# Design review: a minibinder against arsenate reductase ArsC

The target, arsenate reductase ArsC from Hyphomicrobiales: MAGRTSSTRTKPGQQVPRIFNVLFLCRANSARSIMAESILRKMAPMRFAAFSAGNLPASAVHPMTLATLQKMDCPIENLRPKSWDEFKGLNRVAMDFVFTVCDTLTGEQCPSWPGQPFTAHWAIDDPTLVEGSELQRLAAFRRAADAIANRLSVFTALPIESIDRMSLQTQLRAIGNNPS

The starting design, a 76-residue minibinder: MSREEEEFYEILFEIFRNNPDYDRELRYELLYIMGREFGGPPPPDFSSMSDEEFERYAEKAYRELYRKFRERYRRR

Folding the sequences together gives this model.
């Protein structure tokens, strides 16, 4: 019998090493939410599965998003704008966390998500609105990526399996109030 | 002309070269940014091109833009 590795096997009485599903939302899903998806994938791939979507997805990921992520050694494979409709149905992957990362998308505009995920609004300035030279625009994309990485560093340090739900929700909201 | 600017464009050329399976819209946007800087944008309305026509245009545009990039940032 071929021995399958049991990296997913858990011992009785040990914390189950499970993957939490995290959805990042922005209107176009071409910059900020794509950055968040990629950065979380790099930062904590053994604890989180990262996704992103928008309510009015662009036709393509912004090239400066890709350049910024590549310079940060973040993954750029399989990044695409997609409709949040891909995540709404009851027969879809249930999200544990849903974060809006743009200033134009509020919780009232979001649909109900299956699984009753934790939600928070982590507004990040829109780097696509910065005018100037290509370097000035690129710097805006790097600033947005750094702000996202800072929030994700705090998020990934939270004791999410051992903290009560109300305390976790409070800490998730507090992350959005700490701009970098 | 800064080293950061050179690195930015080198990354865009690498992304284009290494990802031929990207959809046409993304590949067009990469060529557009590089073309605006080094020799002008691709022709308008790529939506009317067949996939073969687009690939021939994209290969030709990439080679010309990369050559101009290398000329601007020649080594010392």
């Amino acid at each position: 019998m071929a021995g399958r590795t049991s990296s997913t096997r858990t011992k009785p009485g040990q914390q189950v090493p499970r993957i939490f599903n995290v959805l990042f939302l922005c209107r176009a899903n071409s910059a900020r939410s794509i950055m968040a998806e990629s950065i979380l994938r790099k930062m904590a791939p053994m604890r989180f599965a990262a996704f992103s979507a928008g309510n009015l997805p662009a036709s393509a990921v912004h090239p400066m998003t890709l350049a910024t992520l590549q310079k940060m050694d973040c993954p750029i494979e399989n990044l695409r704008p997609k409709s949040w409709d891909e995540f709404k149905g009851l027969n879809r992957v249930a999200m544990d966390f849903v974060f809006t990362v743009c200033d134009t998308l509020t919780g009232e505009q979001c649909p109900s998500w299956p699984g009753q995920p934790f939600t928070a609004h982590w507004a990040i300035d829109d780097p696509t609105l910065v005018e100037g030279s290509e370097l000035q625009r690129l710097a805006a994309f790097r600033r947005a990526a750094d702000a996202i990485a800072n929030r994700l560093s705090v998020f990934t340090a939270l004791p999410i399996e051992s903290i009560d739900r109300m305390s976790l929700q409070t800490q998730l909201r507090a992350i959005g109030n700490n701009p970098s | 002309m800064s080293r950061e600017e050179e690195e930015f464009y080198e990354i865009l050329f690498e992304i284009f070269r290494n990802n031929p399976d990207y959809d046409r819209e993304l590949r067009y946007e990469l060529l557009y940014i590089m073309g605006r800087e080094f020799g002008g944008p691709p022709p308008p309305d790529f939506s009317s091109m067949s996939d073969e026509e687009f690939e021939r245009y994209a290969e030709k545009a990439y080679r010309e833009l990369y050559r101009k990039f290398r000329e601007r940032y020649r080594r010392r």

The site under review centres on a helical stretch of the target, where P63, M64, L66 and A67 offer a nonpolar surface next to the polar Q70 and K71. Target loops add S59, A60, V61 and H62, along with I76 and E77. Another helical stretch mixes the charged E134 and R137 with the hydrophobic L135 and L138.

All structures and binding effects described here are inferred by computation, and none has been measured. Each step edits the working design, the best one so far, and is compared with it. At first this is the starting design, which has no reliable modelled placement on the target.

## Step 1: I15→V and R36→Y

Here the binder carries I15→V in helix 1 and R36→Y in helix 2, and it is predicted to bind less well than the working design. One edit shortens a hydrophobic side chain and the other trades a positive charge for an aromatic ring. Neither design has a dependable pose, so contacts cannot explain the result. Both edits are dropped.

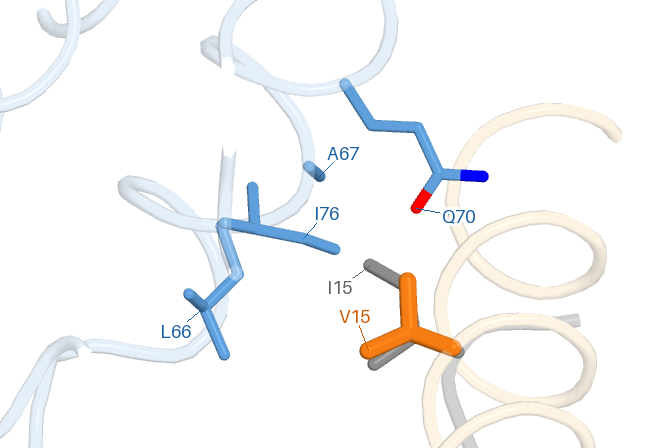
The binder edit I15→V, with the old side chain in gray, the new one in orange, and target L66, A67, Q70 and I76 in blue. Only one of the repeated predictions is pictured each time, with dashes for its possible hydrogen bonds; some don't hold up in repeat predictions, and the text doesn't count them.

## Step 2: I15→V

Evaluated alone, I15→V hurts predicted binding. Valine keeps the branching of isoleucine but has one carbon fewer, so lost hydrophobic surface is a possible cause, though the placement is too uncertain to confirm it. The binder keeps I15.

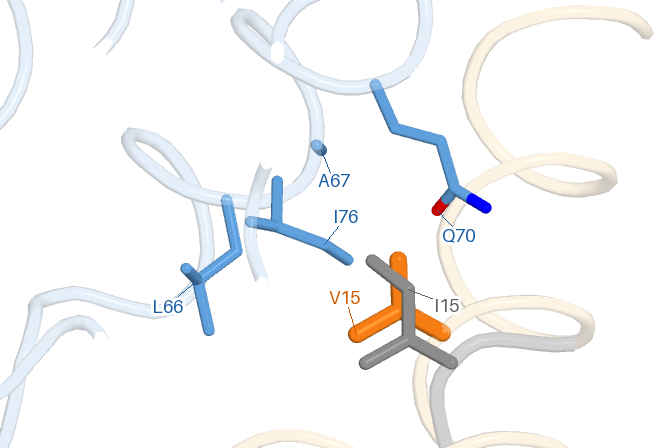
The binder edit I15→V, with target L66, A67, Q70 and I76.

## Step 3: I11→R and I33→Y

Carrying I11→R in helix 1 and I33→Y in helix 2, the binder is expected to be weaker than the working design. Both edits replace a compact hydrocarbon with a larger side chain that ends in a polar group. No trustworthy pose emerges to show whether either is responsible, and the pair is discarded.

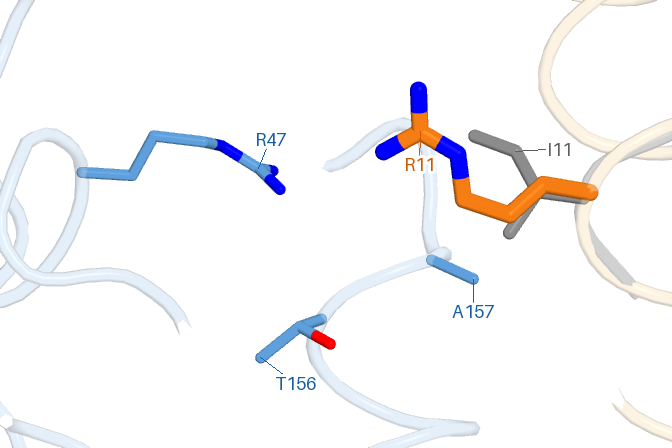
The binder edit I11→R, with the old binder overlaid on the new pose near target R47, T156 and A157.

## Step 4: E7→L

As a result of E7→L, predicted affinity decreases. The edit removes a negative charge from binder helix 1. Leucine suits helices well, so the change in polarity seems a likelier cause than a damaged helix, but there are no reliable contacts to check this against. E7 stays.

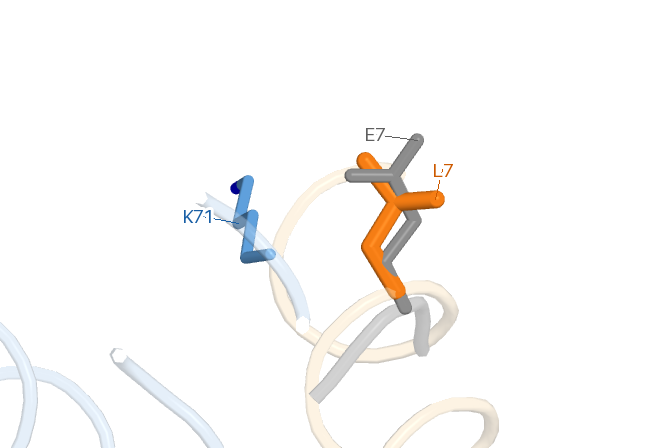
The binder edit E7→L beside target K71.

## Step 5: I15→V and I33→W

This version carries I15→V and I33→W, and it falls short of the working design in modelled binding. Adding a large indole ring to binder helix 2 does not make up for the valine in helix 1, which is already unfavorable alone. The complex remains ill defined, and neither edit is kept.

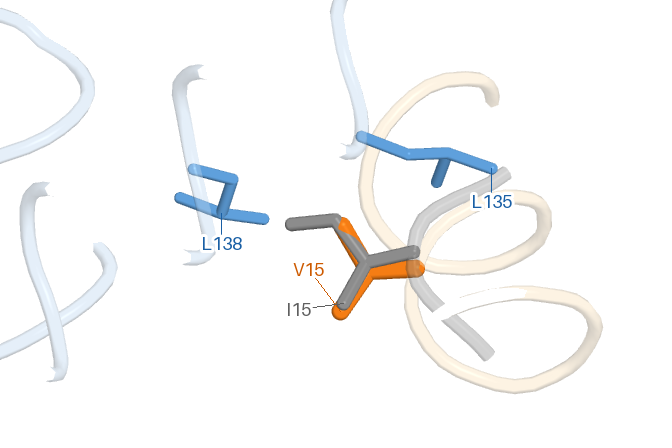
The binder edit I15→V, with the old binder superimposed on the new pose near target L135 and L138.

## Step 6: E5→F and I11→N

Evaluated together, E5→F and I11→N hurt computed binding. They redistribute the nonpolar surface of binder helix 1, adding an aromatic ring near its start and putting a polar amide, a poor helix former, further along. Without a credible pose the cause stays open. The working design is unchanged.

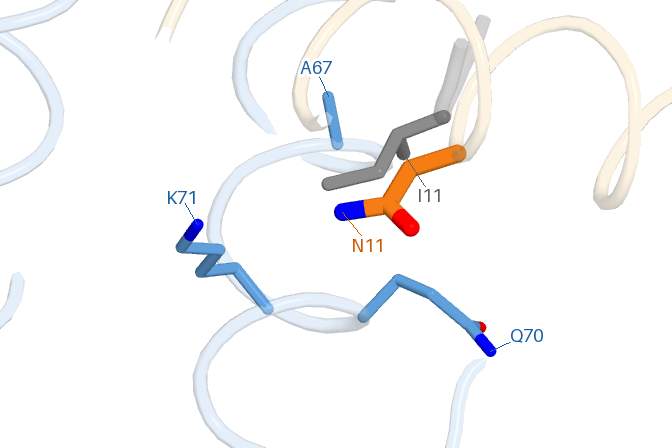
The binder edit I11→N, with target A67, Q70 and K71.

## Step 7: I15→S and I33→L

With I15→S and I33→L, the binder is predicted to be weaker than the working design. Serine strips the hydrophobic bulk from binder position 15, while leucine only moves a branch at position 33. Every shortening of I15 so far accompanies a loss, which suggests its bulk matters, although this step gives no firm placement and does not separate the edits. Both are dropped.

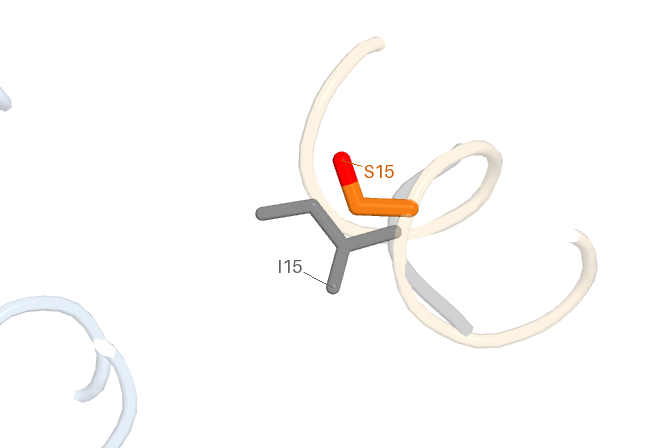
The binder edit I15→S, with the old binder overlaid on the new pose and no target residue near enough to draw.

## Step 8: E4→P and L26→M

Following E4→P and L26→M, computed affinity falls. Proline removes a charge and constrains the backbone early in binder helix 1, and methionine puts a longer, more flexible side chain on helix 2. The pose is again too doubtful to supply an explanation, and the starting design remains the working design.

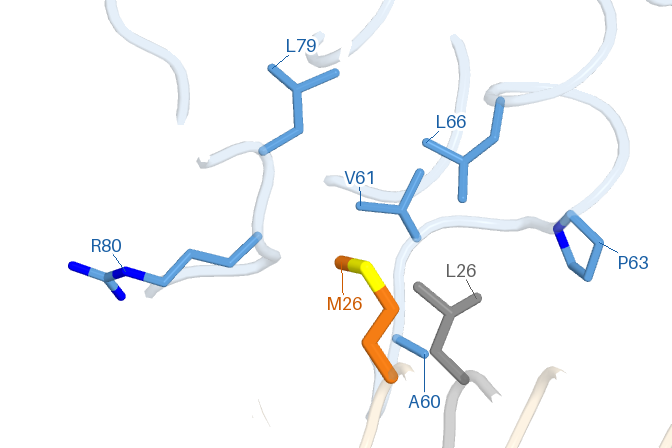
The binder edit L26→M, with target A60, V61, P63, L66, L79 and R80.

## Step 9: D23→P

Here the binder carries D23→P, and it far outperforms the working design in predicted binding. The complex now has a well-defined pose, yet binder P23, in the loop between helices 1 and 2, makes no consistent contact with the target.

The benefit is therefore probably indirect. The proline ring restricts backbone rotation, and it may hold the loop in a shape that presents both helices to the target together. Removing the aspartate's charge could also contribute. D23→P enters the working design.

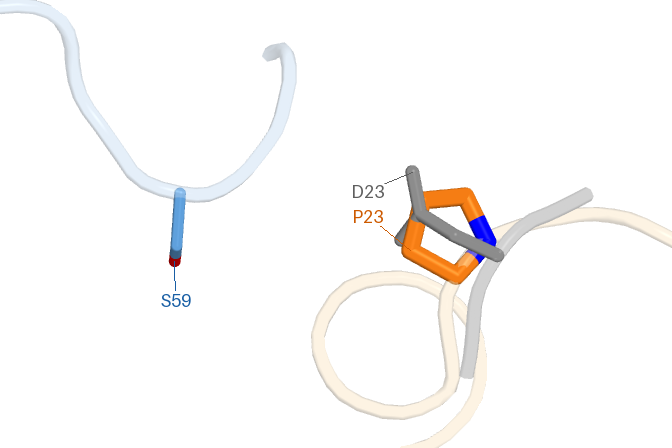
The binder edit D23→P, with target S59.

## Step 10: L26→T

Evaluated on the new working design, L26→T helps predicted binding. In binder helix 2, L26 rests against target P63 and L66, whereas the smaller T26 only grazes A60, V61 and L66. Contacts appear elsewhere: binder L12 meets target P63, binder I15 meets target I76, and binder Y22 forms a hydrogen bond to the backbone of that same I76.

A reasonable reading is that leucine props the surfaces apart, and that a shorter side chain lets helix 1 and the loop settle closer. The edit is kept.

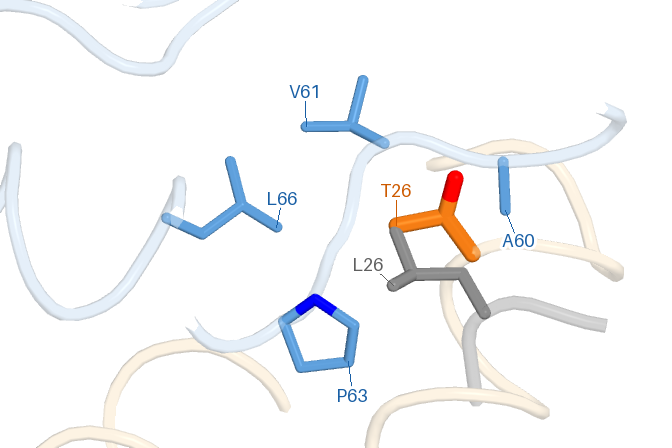
The binder edit L26→T among target A60, V61, P63 and L66.

## Step 11: I11→W and E25→T

Carrying I11→W and E25→T, the binder is expected to be far weaker than the working design. Beforehand, binder I11 lies against target A67, Q70 and K71, and binder E25 against target S59. Afterwards the binder cannot be placed with confidence.

Tryptophan may be too bulky for a spot that isoleucine fits, and threonine has both less reach and less helix preference than glutamate. Either edit could be responsible, and both are discarded.

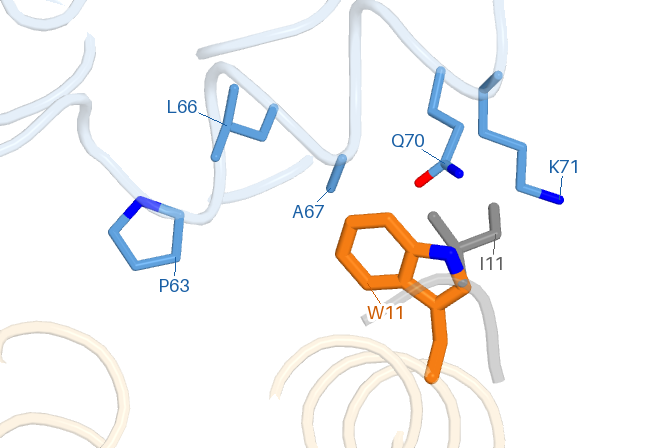
The binder edit I11→W, with target P63, L66, A67, Q70 and K71.

## Step 12: E5→L and E29→I

As a result of E5→L and E29→I, predicted affinity drops sharply. Both binder positions keep their partners, with position 5 on target L135 and position 29 on target P63. The losses lie elsewhere, as binder I15 leaves target Q70 and binder I33 leaves target M64.

Glutamate can already touch nonpolar residues through its methylene groups. Branched replacements may shift how the helices sit, and removing the charges may also matter, but the contacts do not settle the cause. Both glutamates stay.

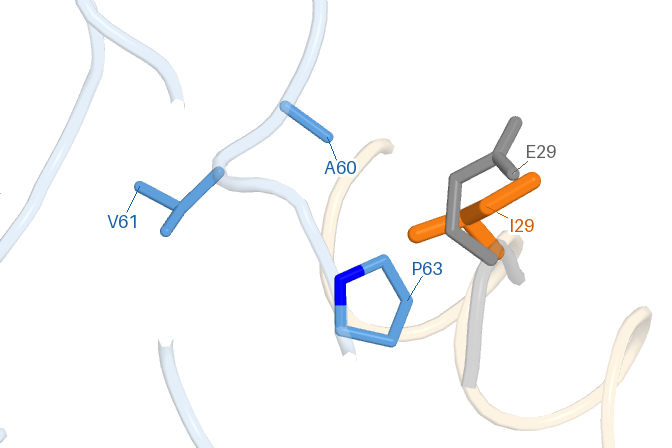
The binder edit E29→I near target A60, V61 and P63.

## Step 13: D21→Q and I33→F

This version carries D21→Q and I33→F, and it surpasses the working design in modelled binding. In the binder loop, D21 has no lasting target contact, while the longer, neutral Q21 hydrogen-bonds to the backbone of target E77. Binder Y22 now leans on E77 too. An amide can donate a hydrogen bond, and it avoids placing a negative charge beside that acidic residue.

In binder helix 2, F33 covers target P63 and M64 just as I33 does, and an aromatic face is generally a good partner for proline and methionine. The credit cannot be divided, and both edits carry forward.

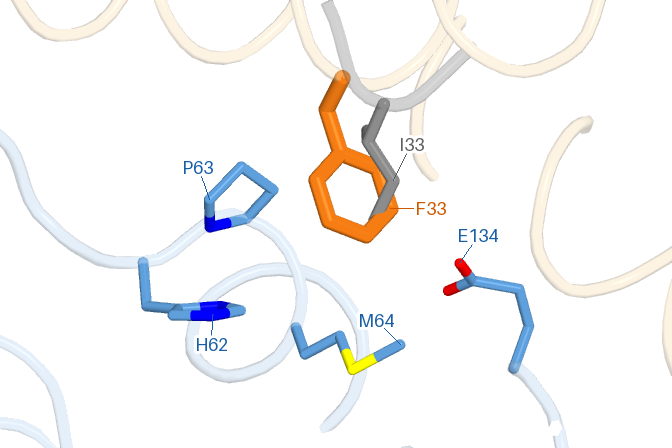
The binder edit I33→F, with target H62, P63, M64 and E134.

## Step 14: T26→W

Evaluated alone, T26→W badly hurts computed binding. Binder T26 brushes target A60, V61 and L66, and with tryptophan in its place the defined pose disappears. Since threonine also does better than leucine, the likely explanation is that this spot has little room. Light contact need not mean there is a cavity to fill. T26 stays.

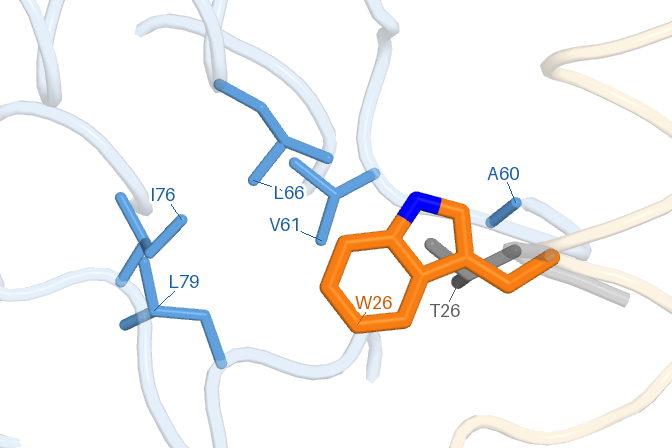
The binder edit T26→W, with target A60, V61, L66, I76 and L79.

## Step 15: F8→M and F46→Y

With F8→M and F46→Y, the binder is predicted to be stronger than the working design. In helix 1, binder F8 touches target M64, A67 and L138, and M8 retains M64 and L138. Binder position 46, in a loop, has no stable target contact with either side chain.

Binder Y9 gains a hydrogen bond to target E134, and binder E5 gains one to the backbone of target L135. The apparent costs are that E5 approaches the like charge of E134, and binder Y22 loses contact with target L66. Flexible methionine may let helix 1 seat closer to E134 and L135, though an indirect effect of Y46 cannot be excluded. Both edits are kept.

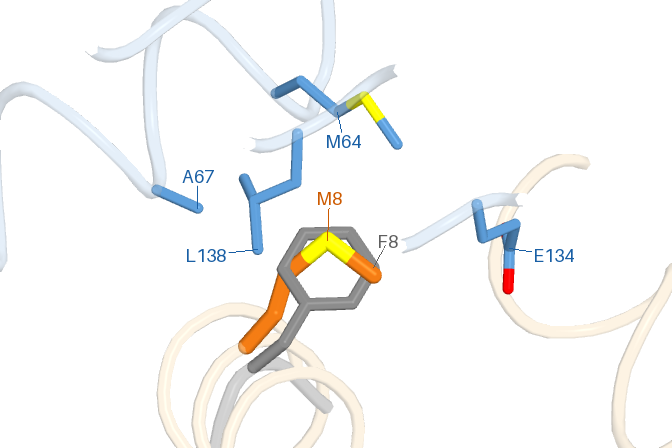
The binder edit F8→M among target M64, A67, E134 and L138.

## Step 16: I11→S and T26→E

Following I11→S and T26→E, modelled affinity falls steeply. The binder moves to a different pose. Its position 11 gives up target A67, Q70 and K71 for a hydrogen bond to target Q171. Its position 26 leaves target A60, V61 and L66 to lie against P159 and the like-charged E161, with hydrogen bonds to S162 and the backbone of I160 and E161.

These new bonds do not appear to compensate for the original site. Serine plausibly removes useful packing there, and glutamate may be too long and charged for a tight nonpolar spot. Neither edit is kept.

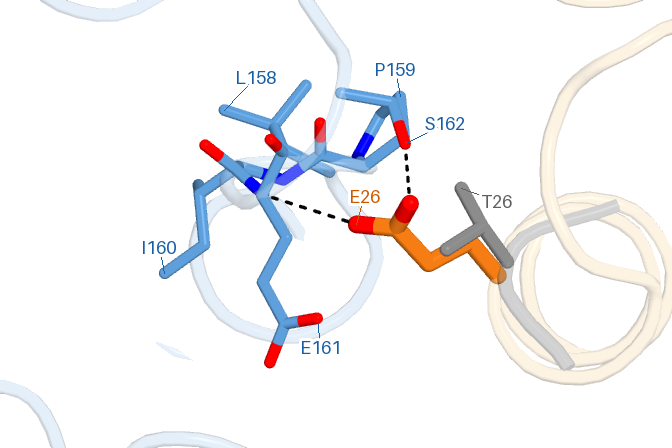
The binder edit T26→E, with the old binder overlaid on the new pose near target L158, P159, I160, E161 and S162.

## Step 17: Y9→F and E25→M

Here the binder carries Y9→F and E25→M, and it trails the working design by a wide margin in predicted binding. Binder Y9 lies against target E134 and hydrogen-bonds to it, binder E25 touches target S59, and the edited binder has no dependable pose.

Phenylalanine lacks the hydroxyl that presumably makes the bond to E134. However, both steps that replace E25 lose the pose, so that edit is also a suspect. Both are dropped.

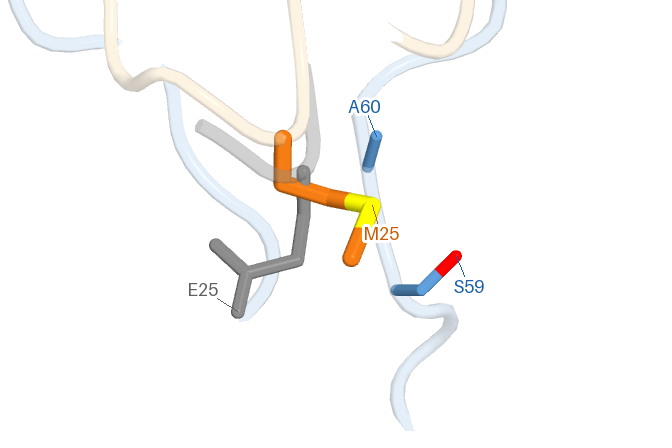
The binder edit E25→M beside target S59 and A60.

## The resulting design

The best design overall comes from step 15. It carries F8→M, D21→Q, D23→P, L26→T, I33→F and F46→Y, has a confidently modelled interface, and is predicted to bind far better than the start.

Its sequence: MSREEEEMYEILFEIFRNNPQYPRETRYELLYFMGREFGGPPPPDYSSMSDEEFERYAEKAYRELYRKFRERYRRR

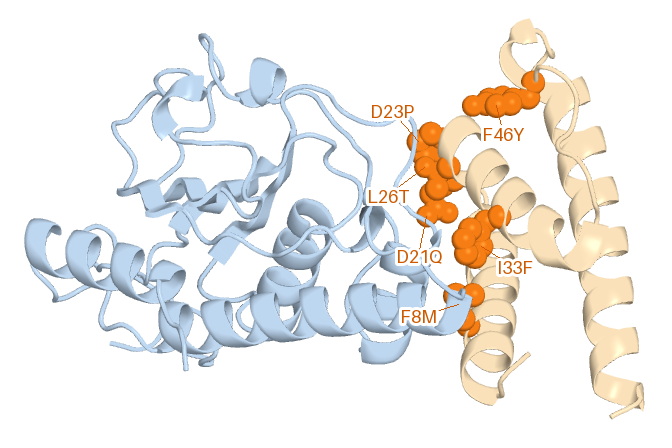
The whole final complex, with the target in pale blue, the binder in pale orange, and side chains that differ from the start as orange spheres.

## What this target wants from a binder

The predictions favor a hydrophobic face spread over binder helices 1 and 2. Binder L12, L30 and F33 gather around target P63, while binder M8 covers target M64 and L138. Binder I11 lies on target A67, Q70 and K71, and binder I15 on target L66, Q70 and I76. Medium-sized nonpolar side chains look best at 11 and 15, where every replacement accompanies a loss, though only I15→V is tested alone.

They also favor proline at binder position 23 and a small residue such as threonine at 26. Each helps as a single edit despite little or no target contact, probably by letting the rest of the surface fit.

Around that core, the favored design uses polar groups. Binder E7 forms a salt bridge with target K71, binder Y9 hydrogen-bonds to target E134, and binder E5, Q21 and Y22 bond to the target backbone at L135, E77 and I76, respectively. Some like charges remain close, with binder E5 and E37 near target E134 and binder R36 near target R137, and no step isolates the effect of relieving them.

The clearest thing to avoid is bulk at binder position 26. On the weaker evidence of paired edits, the predictions also discourage a negative charge there, a very large or polar residue at 11, removing the Y9 hydroxyl, replacing E25, and making E5 and E29 hydrophobic together.